The target was an aminoacyl-tRNA synthetase class I anticodon-binding domain-containing protein from Pseudomonadota.

Target sequence: MVLSCDSLFADKINYDEASAGKFLKNEIISPLEDVVDSLRESDWNQESISEALKSVCEKHEIGFGKIGQPIRIAVTGGTQSPSIDQTLILLDQETVVDRIDAAIEYIKENSNEET

Starting antibody Fv, numbered sequentially along each chain: VH: QVQLVQSGAEVKKPGSSVKVSCKASGGTFKSEYDSWVRQAPGQGLEWMGWIAPSVGTTNYAQKFQGRVIITADESSNTAYMELNSLKSEDTAVYYCAKGYYRLTSLGTISSLYWFHIWGQGTMVTVSS VL: DIVLTQTPLSLPVSLGDQASISCRSSQSLLDSYGHNYLHWYLQKPGQSPKLLIYKASNRASGVPDRFSGSGSGTDFTLKISRVEAEDLGVYFCSQTFNIKAITFGAGTKLELK

Modelled complex:
């Protein structure tokens, strides 16, 4: 499995519609906002990124896989990539944070909770 | 890495104005706002206002409306705070601070984050 | 404006004591996604304020685990499990829930008895 070169250099990520429909759900908004917060404060290395994500999972009492697919879709557009920490380290910190923020706004815009 | 360096101390007379600068160096994120907070001797922190240059939005605390002007020069990564009609009560250390913000899809600010970086402070003394 | 009330305003301690500082908000700081926009800063003598806790309960980078934040809505607490000399200074809570009017608590001075 190989990370797409397009996702490494793209200004904007196009989501796989089936994957986005399955994983980019309202329930993940709060964990993803915590991911953004934690990654902004993290040193940018694989160990620190992994610890930040683990801490969010512990806070929300969810498995690592619960945030893994949403983050993968946010930063690459799909669900095929190396482990999350390996995938994120290939991008700079600002790019990762910006792409996760964009996914959060995508979920909010497509949410039936907006009333 | 990112540092906020403020202009030097100033001594001013009542009725005059002061303009304090705050220059950011090092890497910065695009979605940052510049805030100004002051602290009179022996007192607490008092928010004055913020500017989000990339959005073109400013907000001022009600107490300073009409006396404070906050601006930014994006080309030099420098924010400014100007306080007019100075009084002795304006004697304080003036801090700049940076926080992040998040936008809605419509380009409006939806949330403001904490101040992750503070300048060293600028003492402004107002005395006759 | 959202008023933040800190208690106590002065907290005399001995080194090694536990310390607890309260911040009460006149309005809820909890958003619809479960986040509290309440932050804690420590200002050590002669220094600029520095971030300690963000969004009620998250320690900033480099902050020792003896510091913890808790609470939600209108009632928030900062705890120090064993006070060390470097913890002395003034603690401020701050809210960014109202983006048009950021406010601070009056501060709590942690000082030696």
């Amino acid at each position: 499995m190989v990370l797409s070169c397009d996702s490494l250099f793209a200004d904007k990520i196009n989501y796989d519609e089936a994957s986005a429909g399955k994983f980019l759900k309202n329930e993940i908004i709060s964990p993803l906002e915590d991911v953004v917060d934690s990654l902004r404060e993290s040193d940018w290395n694989q160990e620190s990124i992994s610890e930040a994500l683990k801490s969010v999972c512990e806070k929300h009492e969810i498995g690592f896989g619960k945030i893994g697919q949403p983050i993968r879709i946010a930063v690459t557009g799909g669900t095929q990539s190396p482990s999350i920490d390996q995938t994120l380290i290939l991008l700079d910190q600002e790019t990762v944070v910006d792409r996760i923020d964009a996914a959060i706004e995508y979920i909010k815009e497509n949410s039936n909770e907006e009333t | 890495q990112v540092q906020l360096v403020q202009s030097g101390a100033e001594v001013k007379k009542p009725g005059s104005s002061v303009k304090v600068s705050c220059k950011a160096s090092g890497g910065t994120f695009k979605s940052e706002y510049d805030s100004w907070v002051r602290q009179a001797p022996g007192q607490g922190l008092e928010w004055m206002g913020w500017i989000a240059p990339s959005v073109g939005t400013t907000n001022y605390a009600q107490k300073f409306q009409g006396r404070v002007i906050i601006t930014a020069d994006e080309s030099s990564n420098t924010a400014y705070m100007e306080l007019n009609s100075l009084k002795s009560e304006d004697t304080a250390v003036y801090y700049c601070a940076k926080g992040y913000y998040r936008l809605t899809s419509l380009g409006t600010i939806s949330s403001l984050y904490w101040f992750h970086i503070w300048g060293q402070g600028t003492m402004v003394t107002v005395s006759s | 404006d959202i008023v933040l009330t800190q208690t106590p305003l002065s907290l005399p301690v001995s080194l090694g004591d536990q310390a607890s500082i309260s911040c009460r908000s006149s309005q809820s700081l909890l958003d619809s996604y479960g986040h509290n926009y309440l932050h804690w800063y420590l200002q050590k003598p002669g220094q600029s304020p520095k971030l300690l806790i963000y969004k009620a309960s998250n320690r900033a980078s480099g902050v020792p685990d003896r510091f913890s934040g808790s609470g939600s809505g209108t009632d928030f607490t900062l705890k120090i499990s064993r006070v060390e000399a470097e913890d002395l200074g003034v603690y401020f809570c701050s809210q960014t829930f109202n983006i048009k009017a950021i406010t601070f608590g009056a501060g709590t001075k942690l000082e030696l008895k």

All structures and binding effects described here were computed, and none was measured.

## Variant 1: VH 113, VL 35 and 98

With VH Y113G, VL H35N and VL N98D, the design ranked about the same as the start, which remained the incumbent. Glycine at VH 113 gave up a hydrogen bond to target D37 and packing against R40. VL N35 still hydrogen-bonded to target E33 but lacked the histidine's packing, and VL 98 made no lasting contact in either form. New salt bridges from VH R102 to target D37 (replacing one to E33) and from VL K55 to target D34 may have offset the losses.

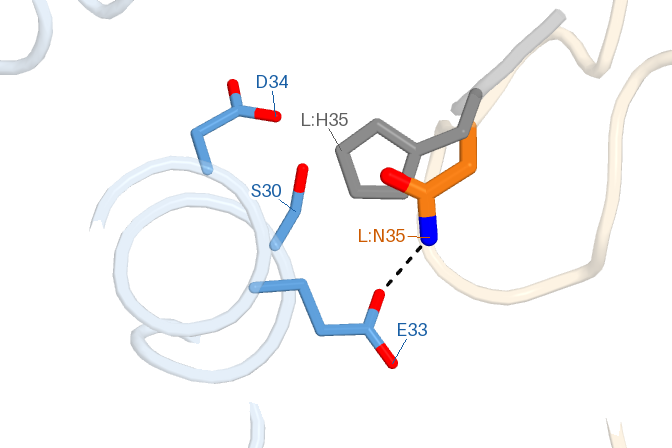
VL H35N is shown with the old side chain in gray, the new one in orange, and target S30, E33 and D34 in blue. These views use one predicted model apiece and draw its polar contacts as dashes; only those that persist from model to model count as bonds in the text.

## Variant 2: VL 58

The single edit VL N58W was predicted to strengthen binding greatly, and this variant became the incumbent. The asparagine in CDR-L2 had only grazed target K59, whereas tryptophan lay against target D34, S55, V56 and K59. Its broad ring probably covered helical surface that the short amide could not reach.

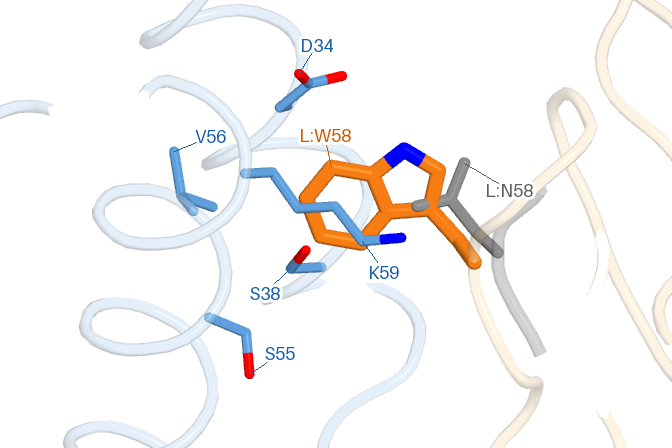
VL N58W is shown with target D34, S38, S55, V56 and K59.

## Variant 3: VH 100 and VL 54

Combining VH Y100W with VL Y54T ranked worse than the incumbent. The CDR-H3 tryptophan kept the packing against target R40 and reached E41, but threonine at the VL framework position lost the tyrosine's own contact with target E41. VH Y113 also lost its hydrogen bond and packing with target D37. These losses may have outweighed the added contact.

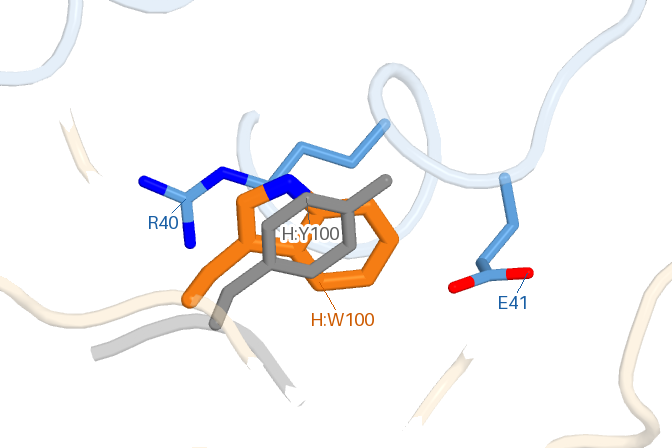
VH Y100W is shown beside target R40 and E41.

## Variant 4: VH 105, VL 33 and 54

Predicted binding was far weaker with VH S105V, VL Y33I and VL Y54F. In CDR-L1, isoleucine kept the backbone hydrogen bond to target S30 and packed there, but no longer reached target I29 and K108. VH V105 rested against target E105 and E109, and VL F54 against target D37 and E41. Placing nonpolar groups beside carboxylates may have been costly, although no edit could be blamed individually.

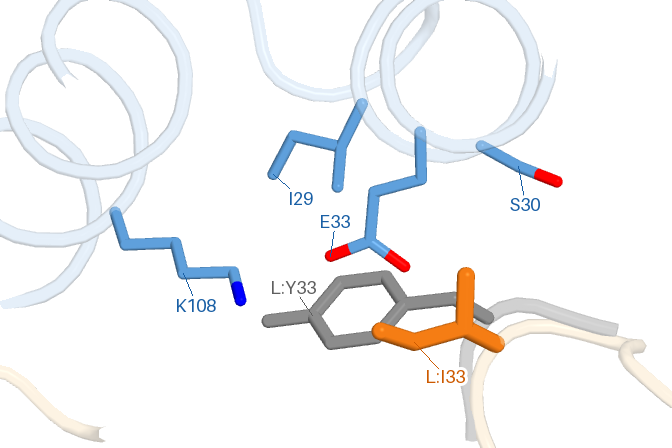
VL Y33I is shown with target I29, S30, E33 and K108.

## Variant 5: VL 58

The VL W58Y variant was predicted to bind worse, so tryptophan stayed. Tyrosine still packed against target D34 and K59 and added a hydrogen bond to D34, but it lost S55 and V56. Coverage of this patch therefore appeared to matter more than an extra polar bond, which must compete with water.

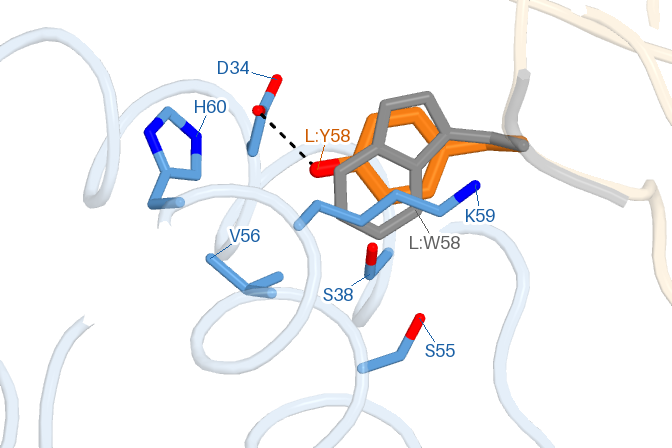
VL W58Y is shown among target D34, S55, V56 and K59.

## Variant 6: VH 102, VL 33 and 55

Together, VH R102K, VL Y33N and VL K55H ranked far worse. VH R102 had formed salt bridges with target D37 and D101, and VL K55 with target D34 and D37; both replacements merely brushed D37. VL N33 lost the tyrosine's contacts with target I29, S30 and K108. Lysine lacks arginine's broad guanidinium group, and histidine is short and mostly neutral, so poorer pairing with the acidic patch plausibly contributed.

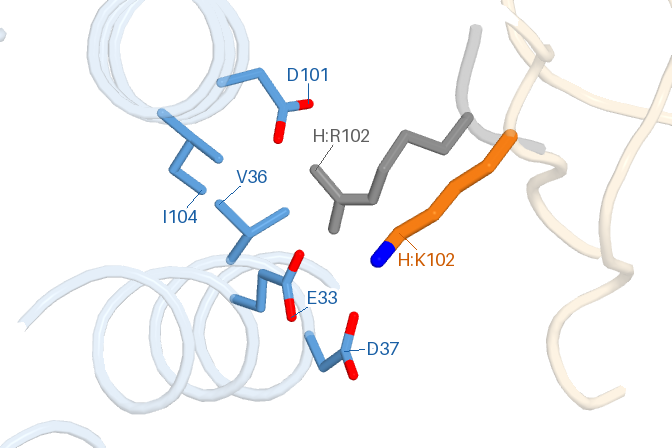
VH R102K is shown with target E33, V36, D37, D101 and I104.

## Variant 7: VH 29

VH F29R left predicted binding essentially unchanged and was not kept. In CDR-H1, packing against target Q93 and E94 gave way to a hydrogen bond to Q93, while VH K30 gained a salt bridge to target D98. The exchange of packing for polar contacts appeared roughly even.

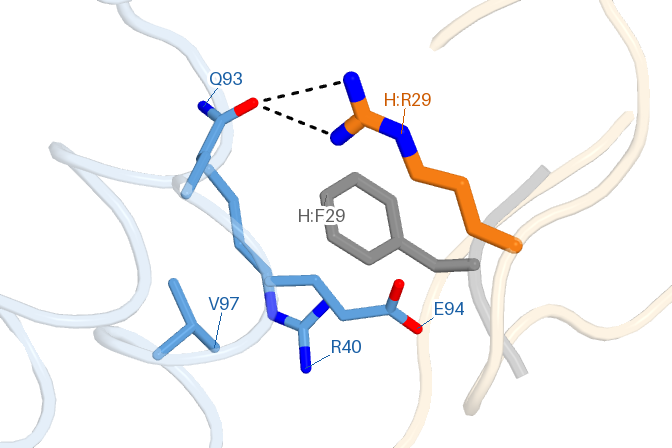
VH F29R is shown near target R40, Q93, E94 and V97.

## Variant 8: VH 31 and VL 30

The pair VH S31K and VL L30V ranked better, and both edits entered the incumbent. Serine at VH 31 had scarcely met target R40, while lysine formed a salt bridge with target D98. VL 30 had no persistent target contact before or after. The new charge pair was the likelier cause, but an indirect effect of the valine on CDR-L1 could not be excluded.

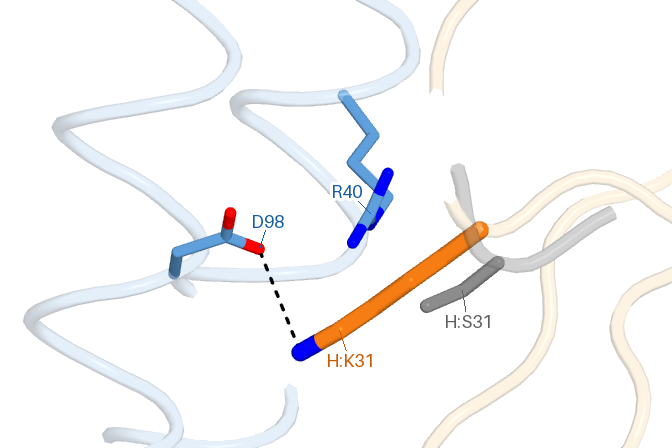
VH S31K is shown with target R40 and D98.

## Variant 9: VH 100 and 113, VL 55

VH Y100D, VH Y113N and VL K55V were predicted to weaken binding greatly. The aspartate gained a salt bridge to target R40, and the asparagine kept a hydrogen bond to target D37 without the former packing. Valine, however, abolished the salt bridges to target D34 and D37. The Fv also shifted on the target, and its bonds to target E94, D101 and E109 were lost. One new charge pair apparently could not repay this wider disruption.

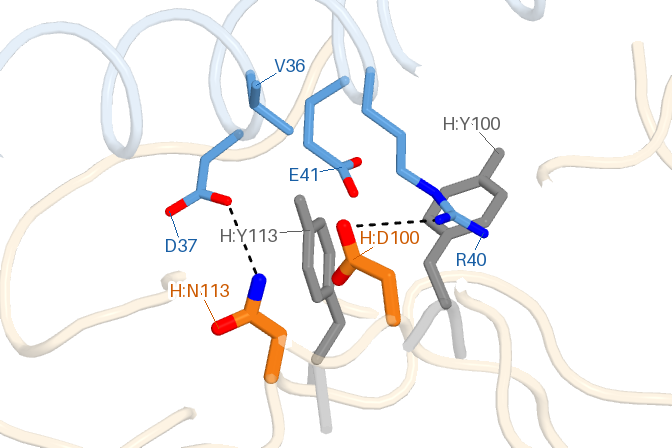
VH Y113N and VH Y100D are shown with target V36, D37, R40 and E41.

## Variant 10: VH 114 and 116, VL 33

A variant carrying VH W114Y, VH H116N and VL Y33K was predicted to bind far worse. Both new VH residues hydrogen-bonded to target E41, but the tryptophan's packing against target D37 disappeared. VL K33 only skimmed target E33, abandoning I29, S30 and K108. Hydrogen bonds to target D37, E94 and E109 were lost elsewhere, so the damage may have had several sources.

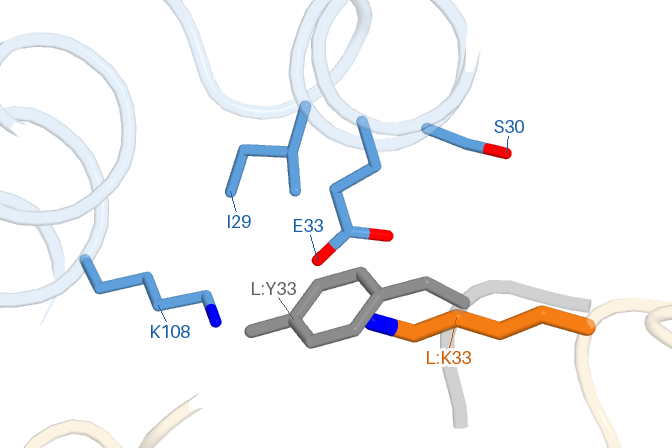
VL Y33K is shown beside target I29, S30, E33 and K108.

## Variant 11: VH 100 and VL 35

With VH Y100E and VL H35F, the design ranked far worse. In the incumbent, VH Y100 packed against target R40, and VL H35 hydrogen-bonded to target E33 and D34. Phenylalanine's side chain cannot form such bonds, but the variant could not be placed reliably on the target, leaving no new contacts to explain the result.

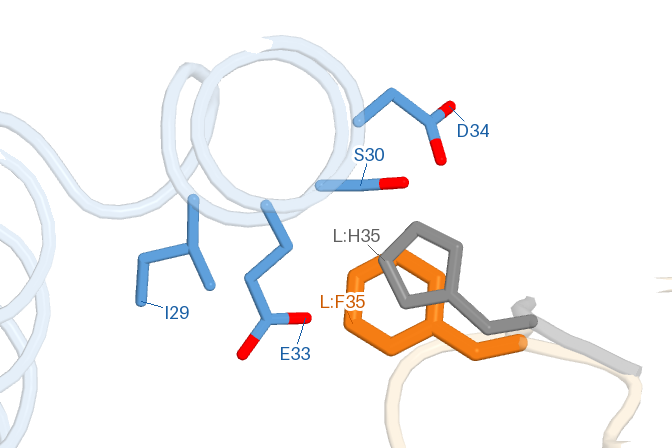
VL H35F is overlaid on the earlier design's pose, with target I29, S30, E33 and D34.

## Variant 12: VH 105

Predicted binding was about the same after VH S105R, and the incumbent stood. Serine had hydrogen-bonded to target E109 and packed against it; arginine kept the packing and formed a salt bridge instead. The cost of desolvating and ordering a long charged side chain may have cancelled any benefit.

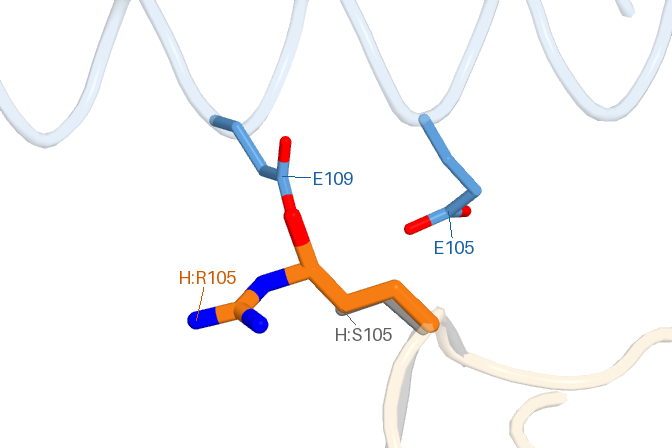
VH S105R is shown with target E105 and E109.

## Variant 13: VH 105, 113 and 116

The CDR-H3 edits VH S105Y, VH Y113T and VH H116R were predicted to strengthen binding, and all were carried forward. VH Y105 packed against target E109 and replaced the hydrogen bond there with a backbone hydrogen bond to target E105. VH T113 retained only glancing contact with target D37 and R40, and VH R116, like the histidine, hardly reached target E41. These contacts did not clearly explain the gain.

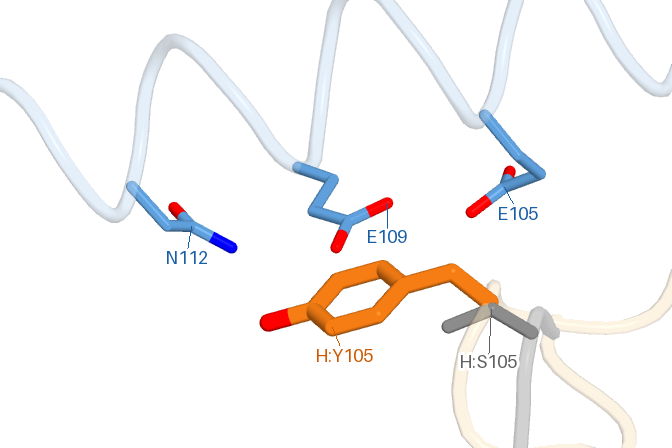
VH S105Y is shown near target E105, E109 and N112.

## Variant 14: VH 105

VH Y105N ranked about level with the incumbent, which kept its tyrosine. Asparagine lost the backbone hydrogen bond to target E105, but packed against E105 and E109 and hydrogen-bonded to the latter. An aromatic ring thus seemed unnecessary at this position.

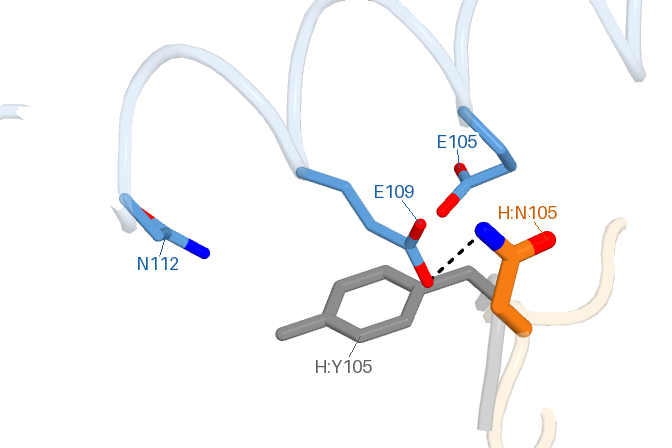
VH Y105N is shown with target E105, E109 and N112.

## Variant 15: VH 100 and VL 33

VH Y100H with VL Y33I made little difference to predicted binding, and neither was adopted. Histidine kept the packing against target R40 and added a hydrogen bond to it. Isoleucine again held target S30 while losing I29 and K108, and VH K31 gained a salt bridge to target D101. Either the gains compensated, or VL Y33I had not been the main liability in variant 4.

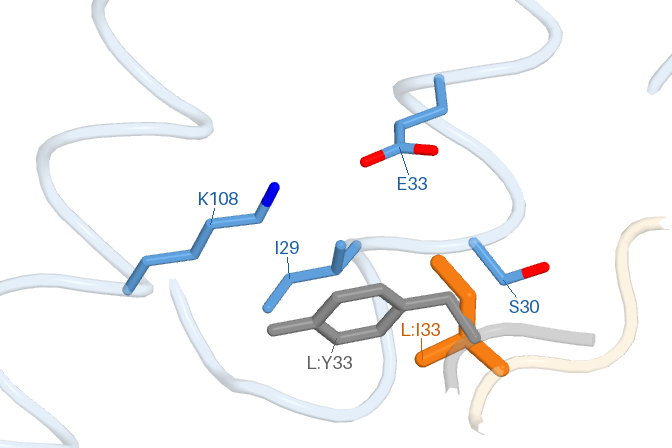
VL Y33I is shown among target I29, S30, E33 and K108.

## The resulting design

Variant 13 was the best design overall and ranked far better than the start, with a confidently predicted interface. It carried VH S31K, S105Y, Y113T and H116R, together with VL L30V and N58W.

Final sequence: VH: QVQLVQSGAEVKKPGSSVKVSCKASGGTFKKEYDSWVRQAPGQGLEWMGWIAPSVGTTNYAQKFQGRVIITADESSNTAYMELNSLKSEDTAVYYCAKGYYRLTYLGTISSLTWFRIWGQGTMVTVSS VL: DIVLTQTPLSLPVSLGDQASISCRSSQSLVDSYGHNYLHWYLQKPGQSPKLLIYKASWRASGVPDRFSGSGSGTDFTLKISRVEAEDLGVYFCSQTFNIKAITFGAGTKLELK

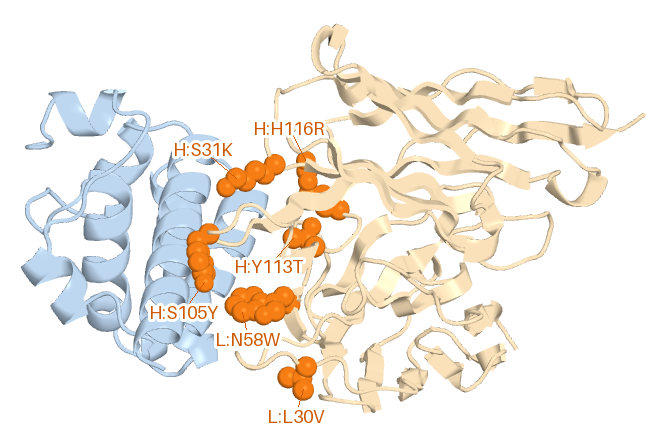
The final complex is shown with the target in pale blue, the binder in pale orange, and side chains that differ from the start as orange spheres.

## What the predictions favored

On this largely acidic, helical site, the predictions favored broad aromatic packing combined with well-placed positive charges. The clearest preference, isolated by single edits, was tryptophan at VL 58, covering target D34, S55, V56 and K59. VH R102 and VL K55 supplied the salt bridges to target D34, D37 and D101, while VL H35 hydrogen-bonded to target E33. Lysine at VH 31 belonged to a favored pair of edits, although its bridge to target D98 did not persist in the final model.

Rings at VH 100 and VH 114 packed against target R40 and D37, respectively. At VL 33, tyrosine or isoleucine preserved the backbone hydrogen bond to target S30. VH 105 accepted varied side chains capable of hydrogen bonding, and VH 113 did not require a ring.

The predictions argued against a smaller side chain at VL 58. Less certainly, because the edits came in groups, they disfavored replacing VH R102, VH W114, VL Y54 or VL K55, or introducing an acid at VH 100, valine at VH 105, asparagine or lysine at VL 33, or phenylalanine at VL 35. An added salt bridge or hydrogen bond was not by itself enough to strengthen predicted binding.